Client: An asparagine sits on a strand amid hydrophobic side chains at this site on a CheW-like domain-containing protein. How does the minibinder meet it?

Target: MTIGLPRRYGAPLAAAQEWIGFEVANIKFLVPHAQVNEISEMPPVFRLPNTGRWLFGLVNLHGNLVPVFDLASLIGGACNTKSKTMLLVLGRGDAIAAIVVNGIPNRKRFGASNRTSLPAFPESIRDYISNAYAEEEQVWLELDHVRFFEMMAHRISG

Starting binder: MSKEERIEKLINKIMMAIIRLAKALASLKGNSKAIDYILGVLAYNLPQSVKGVNEFFAELEKLVTPEALEVVKKYKKEILAIAEELEKVRN

Co-folded model of the target and the binder:
Amino acid sequence: MTIGLPRRYGAPLAAAQEWIGFEVANIKFLVPHAQVNEISEMPPVFRLPNTGRWLFGLVNLHGNLVPVFDLASLIGGACNTKSKTMLLVLGRGDAIAAIVVNGIPNRKRFGASNRTSLPAFPESIRDYISNAYAEEEQVWLELDHVRFFEMMAHRISG
Amino acid sequence: MSKEERIEKLINKIMMAIIRLAKALASLKGNSKAIDYILGVLAYNLPQSVKGVNEFFAELEKLVTPEALEVVKKYKKEILAIAEELEKVRN
């Protein structure tokens, strides 16, 4: 049995990668560990009138204005959670934004051997899901958080 | 587009311009009080008229550093133009 596959020249996806796993509305997601800026309990959030439920609000994080998105509102139908809500802050500088998540995010290490076929998941998030990974009987969906934040920012601007 | 949809789009434009102003202020030192004021306005009292915009900026100008005043004046001009258009649609 070979432990790990040799990395192809110029191919960043051949080796095991570090992820942060988190849950929203009973769906398990991954983002690259390097993209996580901060994980915290929910701070005071300023809600904006006349915006969709997908925008939880804005926060002042260390002098930075950070939008907080409610991914659960886009998923729909699966908004039942038993876990404490937490703030997952992703990106840096002008691209910084946050997602409301259920429970405490944790590290996951997945490589090519963990890849699996995409399961059924809500159509509303189709454009933001690229791959799936399996660990035992659990399936984790890779979230393209950059594309997600760009699309949400477009909704705010109108 | 219905009148109601036009109004909502213009209100969203005001909101977005105020958010961009807050981001510009965040890039400058010393404006945390101004940012907190803006967050409260965005949450509870978004200006939707020329009078409301002028009142918002009169208060904001008291809270920003002198270095930020040029940025504030730039955004005041933009936001007043949107508020004028909004008033026309509502009349």

Consultant: That is the target's N60. On binder helix 2, D36 hydrogen-bonds to it and I35 rests against it. Binder L39 lies across target F46, L58, V59, N60 and L65. These structures and binding effects are credible, but all are computed and none is measured.

Client: What happens with M16V and L42S in the binder?

Consultant: The pair is computed to be unfavorable. Binder M16, on helix 1, grazes target I156 and S157, while L42 covers target L48. Serine may leave that leucine exposed, but the variant has no reliable placement, and neither change can be singled out.

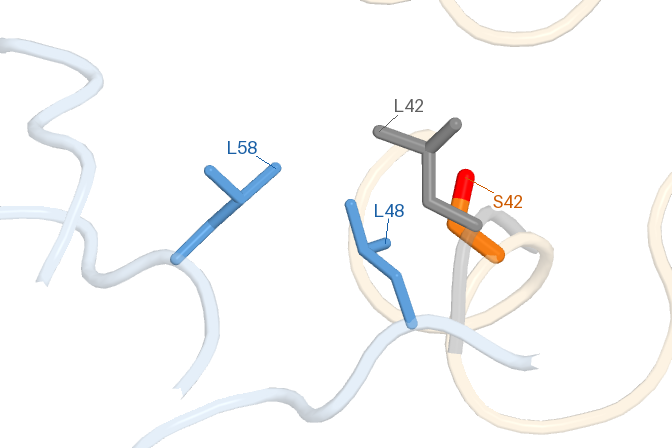
L42S overlaid on the earlier pose, with the old side chain gray, the new one orange and target L48 and L58 blue. The close-ups each come from a single predicted structure, whose polar contacts are dashed; a bond that most other predictions lack is treated as absent in the text.

Client: And I19F with L39F?

Consultant: It is inferior by the score. Binder I19, on helix 1, skims target L48, L58 and L65, and L39 fills the center of the interface. Two rings may crowd this space, though the new arrangement is uncertain.

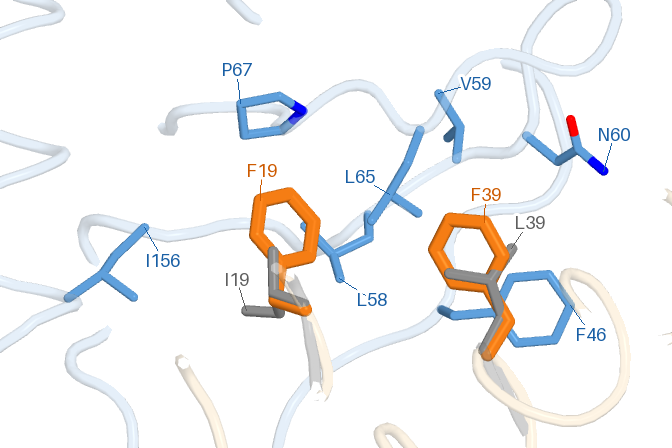
L39F and I19F overlaid on the earlier pose, with target F46, L58, V59, N60, L65, P67 and I156.

Client: What about N12H?

Consultant: This change is computed to be highly favorable, and the variant becomes the template, the running best on which steps are built. On helix 1, N12 only brushes target N50, whereas H12 hydrogen-bonds to the backbone of target I156 and S157. Histidine's longer reach probably brings those groups within range.

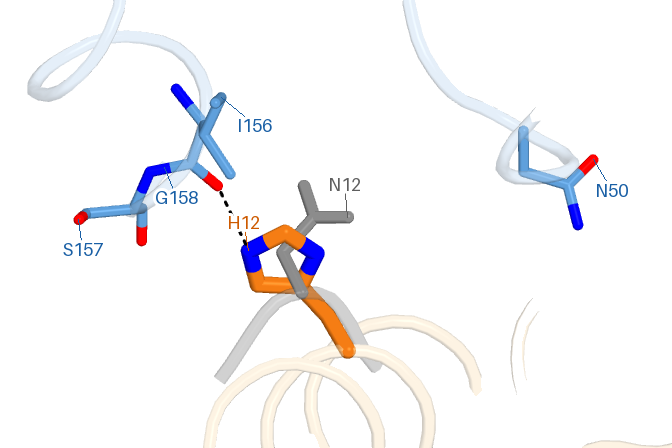
N12H with target N50, I156, S157 and G158.

Client: How does I19F fare with A43K?

Consultant: It is far inferior to the template by the score. Binder I19 contacts target L58, and A43, on helix 2, sits against target F46. Both replacements add bulk, a possible cause, but no dependable complex emerges.

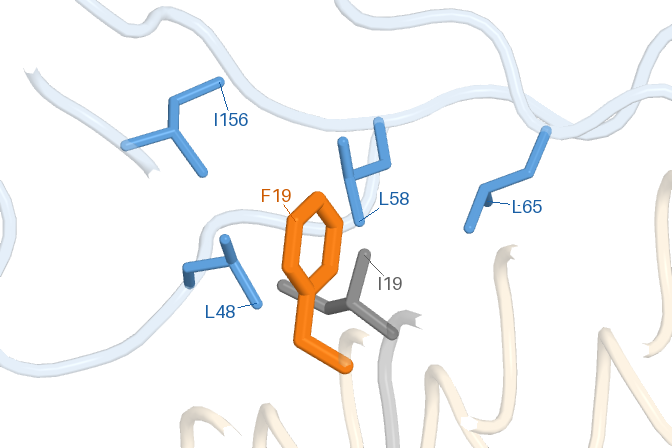
I19F with target L48, L58, L65 and I156.

Client: And A43Y alone?

Consultant: That is computed to be strongly unfavorable. Tyrosine keeps target F46 and adds R47, while binder M15 gains target P49 and binder I19 gains target L48. The added contacts do not explain the decline, though alanine may let the helix sit more comfortably.

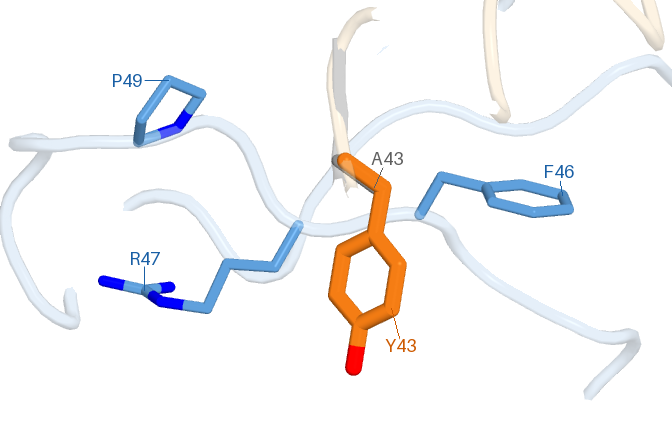
A43Y with target F46, R47 and P49.

Client: What does D36N do?

Consultant: By the score, it is far inferior. The amide still hydrogen-bonds to target N60 and also leans on it, but binder H12 loses its bond to target I156, and binder I19 leaves target L58. Removing the charge may shift how the whole binder sits.

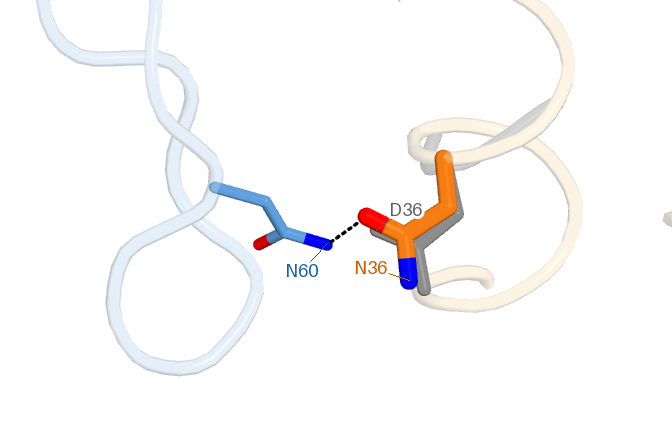
D36N with target N60.

Client: How about M15V with A43M?

Consultant: Together they are computed to be very unfavorable, with no trustworthy pose. In the template, M15 on helix 1 touches target T51, and A43 meets target F46. Valine may fall short, or methionine may need too much room.

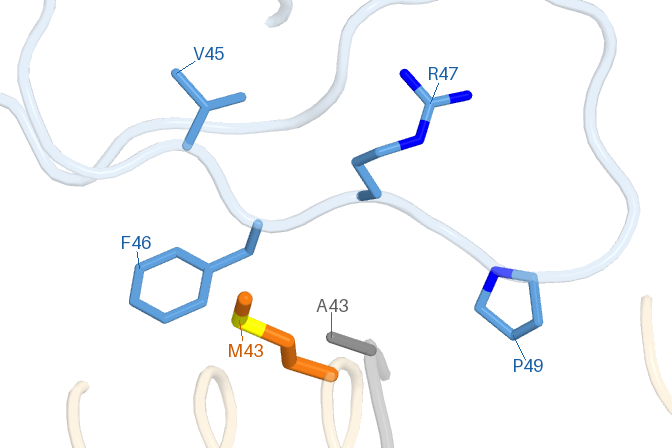
A43M with target V45, F46, R47 and P49.

Client: What comes of D36L?

Consultant: This step is far inferior by the score. Leucine's side chain cannot make aspartate's hydrogen bond to target N60, which may be why the binder finds no clear position.

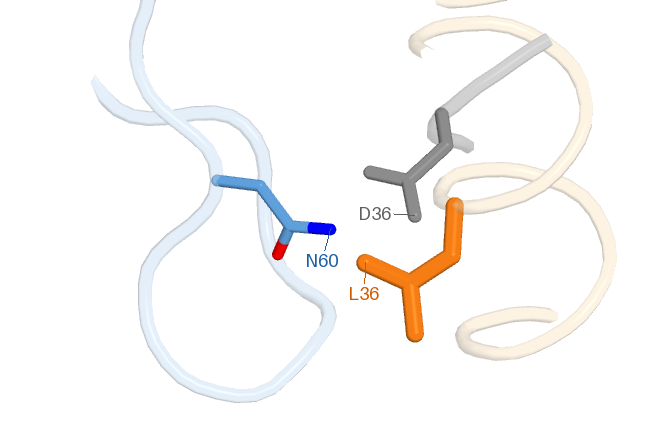
D36L with target N60.

Client: And D36S?

Consultant: It too is computed to be strongly unfavorable, and its placement is unresolved. Serine can hydrogen-bond but may be too short for target N60. All three replacements lack aspartate's carboxylate, suggesting that its charge and shape matter.

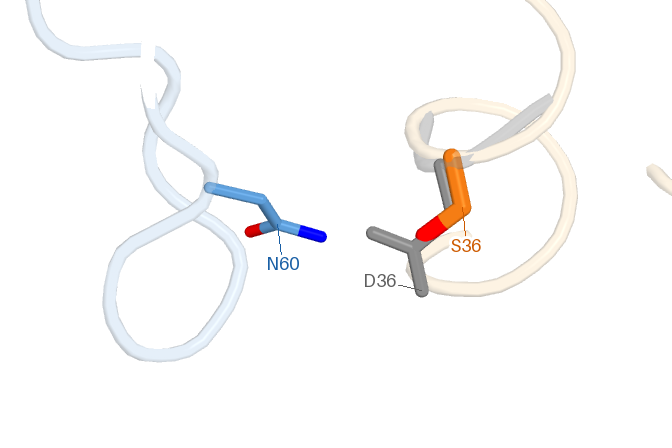
D36S with target N60.

Client: What about M16V with A26S?

Consultant: The pair is superior by the score, and both changes join H12 in the template. V16 keeps target S157 but gives up I156. Along helix 1, A26 only skirts target G63, N64 and L65, whereas S26 settles against N64, a plausible partner for a small polar group. Binder L42 loses target L48. Neither change is isolated, so the credit cannot be assigned.

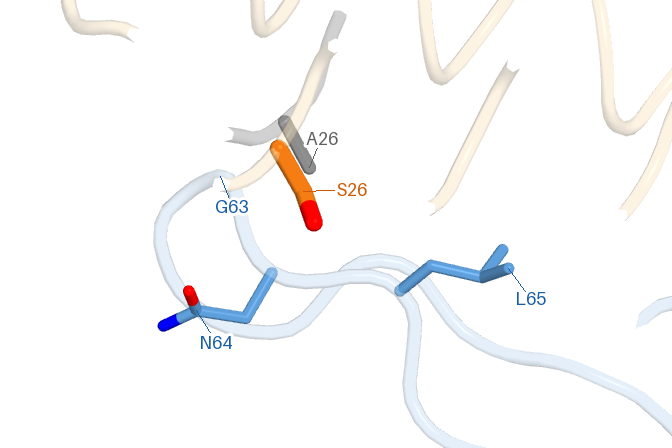
A26S with target G63, N64 and L65.

Client: How does S32Y compare?

Consultant: It is computed to be unfavorable. S32, on helix 2, hydrogen-bonds to target N60 through both backbone and side chain. Tyrosine retains the backbone bond and lies against target N60, H62 and G63, which apparently does not repay the lost side-chain bond.

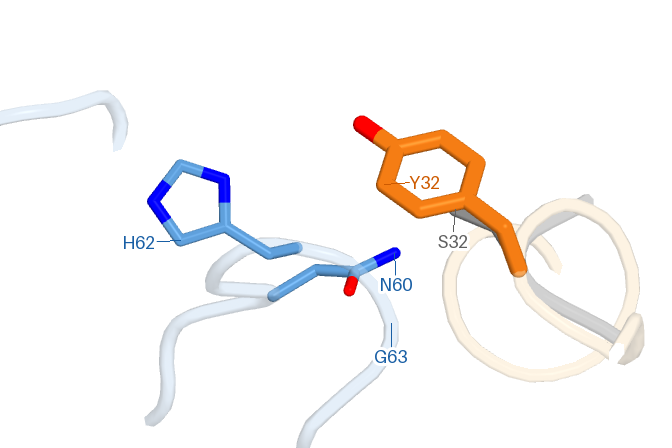
S32Y with target N60, H62 and G63.

Client: And A43F?

Consultant: The variant is far inferior by the score. The ring keeps target F46 and adds R47, binder S26 gains target L65, and binder L42 recovers target L48. Contacts again offer no explanation, but every variant with a larger residue here suggests limited room.

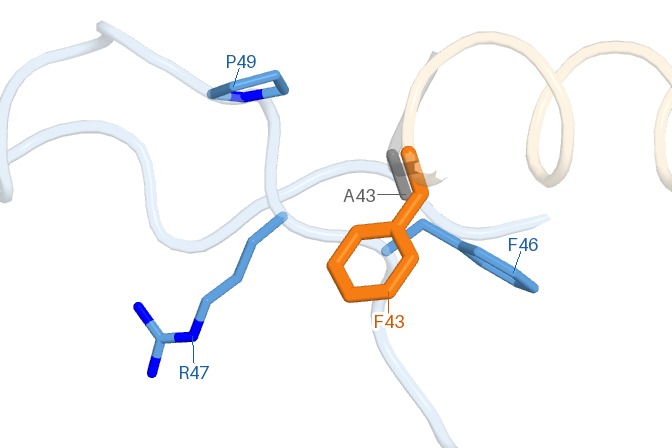
A43F with target F46, R47 and P49.

Client: What happens with K23L and Y44M?

Consultant: They are computed to be highly unfavorable. On helix 1, L23 touches target L65 just as lysine does, but on helix 2, M44 lacks tyrosine's contact with target F46. Binder I19 and A22 lose target L58 and L65 respectively, although binder L42 regains target L48. Either change could be responsible.

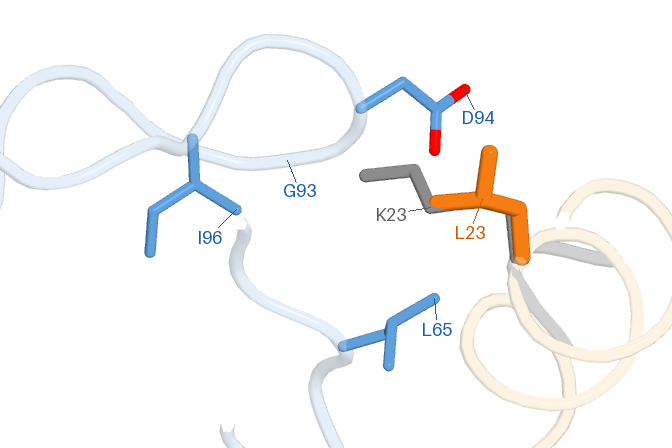
K23L with target L65, G93, D94 and I96.

Client: What about A22Y?

Consultant: By the score it is far inferior. A22, on helix 1, sits directly against target L65. Tyrosine probably cannot fit there, and the variant has no convincing placement.

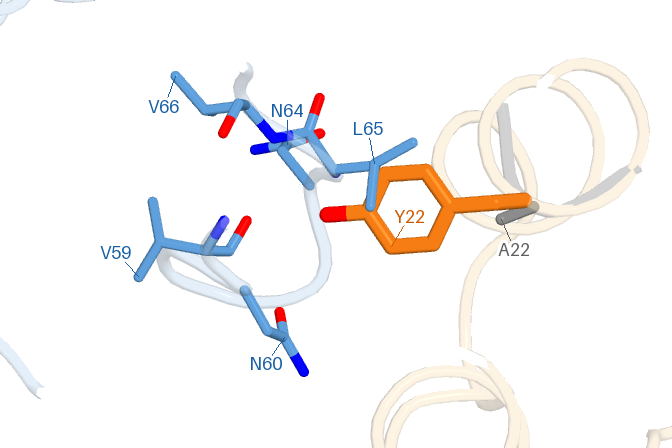
A22Y overlaid on the earlier pose, with target V59, N60, N64, L65 and V66.

Client: And A22G?

Consultant: This change is computed to be favorable and enters the template. Glycine has only a glancing contact with target L65, but binder S26 now hydrogen-bonds to that leucine's backbone, and binder I35 also meets it. Removing the methyl group may allow a closer approach, consistent with the tyrosine result.

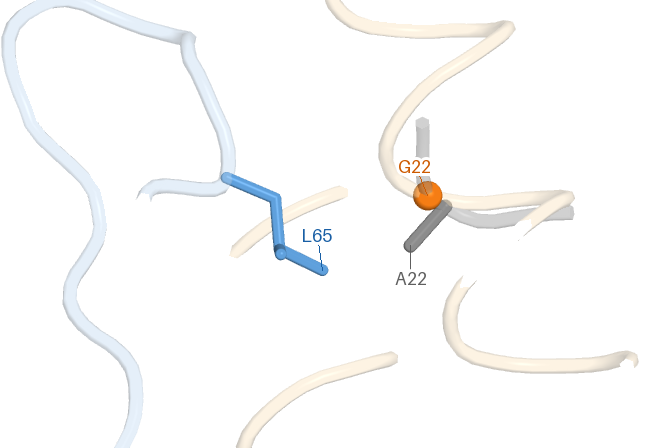
A22G with target L65.

Client: Which design is best overall?

Consultant: The one carrying N12H, M16V, A22G and A26S. It is far superior to the start by the score, and its interface is predicted with confidence.

Final binder: MSKEERIEKLIHKIMVAIIRLGKALSSLKGNSKAIDYILGVLAYNLPQSVKGVNEFFAELEKLVTPEALEVVKKYKKEILAIAEELEKVRN

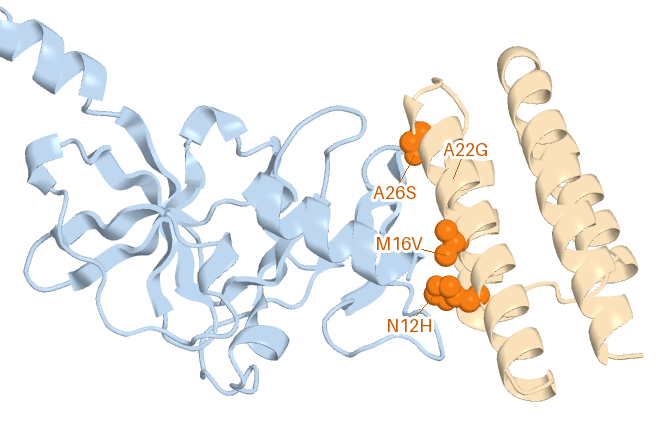
The whole final complex, target pale blue and binder pale orange, with side chains that differ from the start as orange spheres.

Client: So what does this target want from a binder?

Consultant: The predictions favor a hydrophobic center ringed by hydrogen bonds. Binder L39 spans the target patch around F46, L58 and L65, supported by binder I19 and I35. Target N60 is best served by aspartate at binder position 36 and serine at 32. Binder H12 bonds to the target backbone at I156, and binder S26 does so at L65. Binder M15 covers target T51, and binder V16 meets target I156 and S157 in the final model.

They also favor very small side chains where the surfaces come close: glycine at binder position 22 and alanine at 43. They disfavor bulk at either position, the tested replacements for D36, and tyrosine at 32. Phenylalanine at binder 19 or 39 and the loss of binder Y44 also look unpromising, though that evidence comes only from paired changes.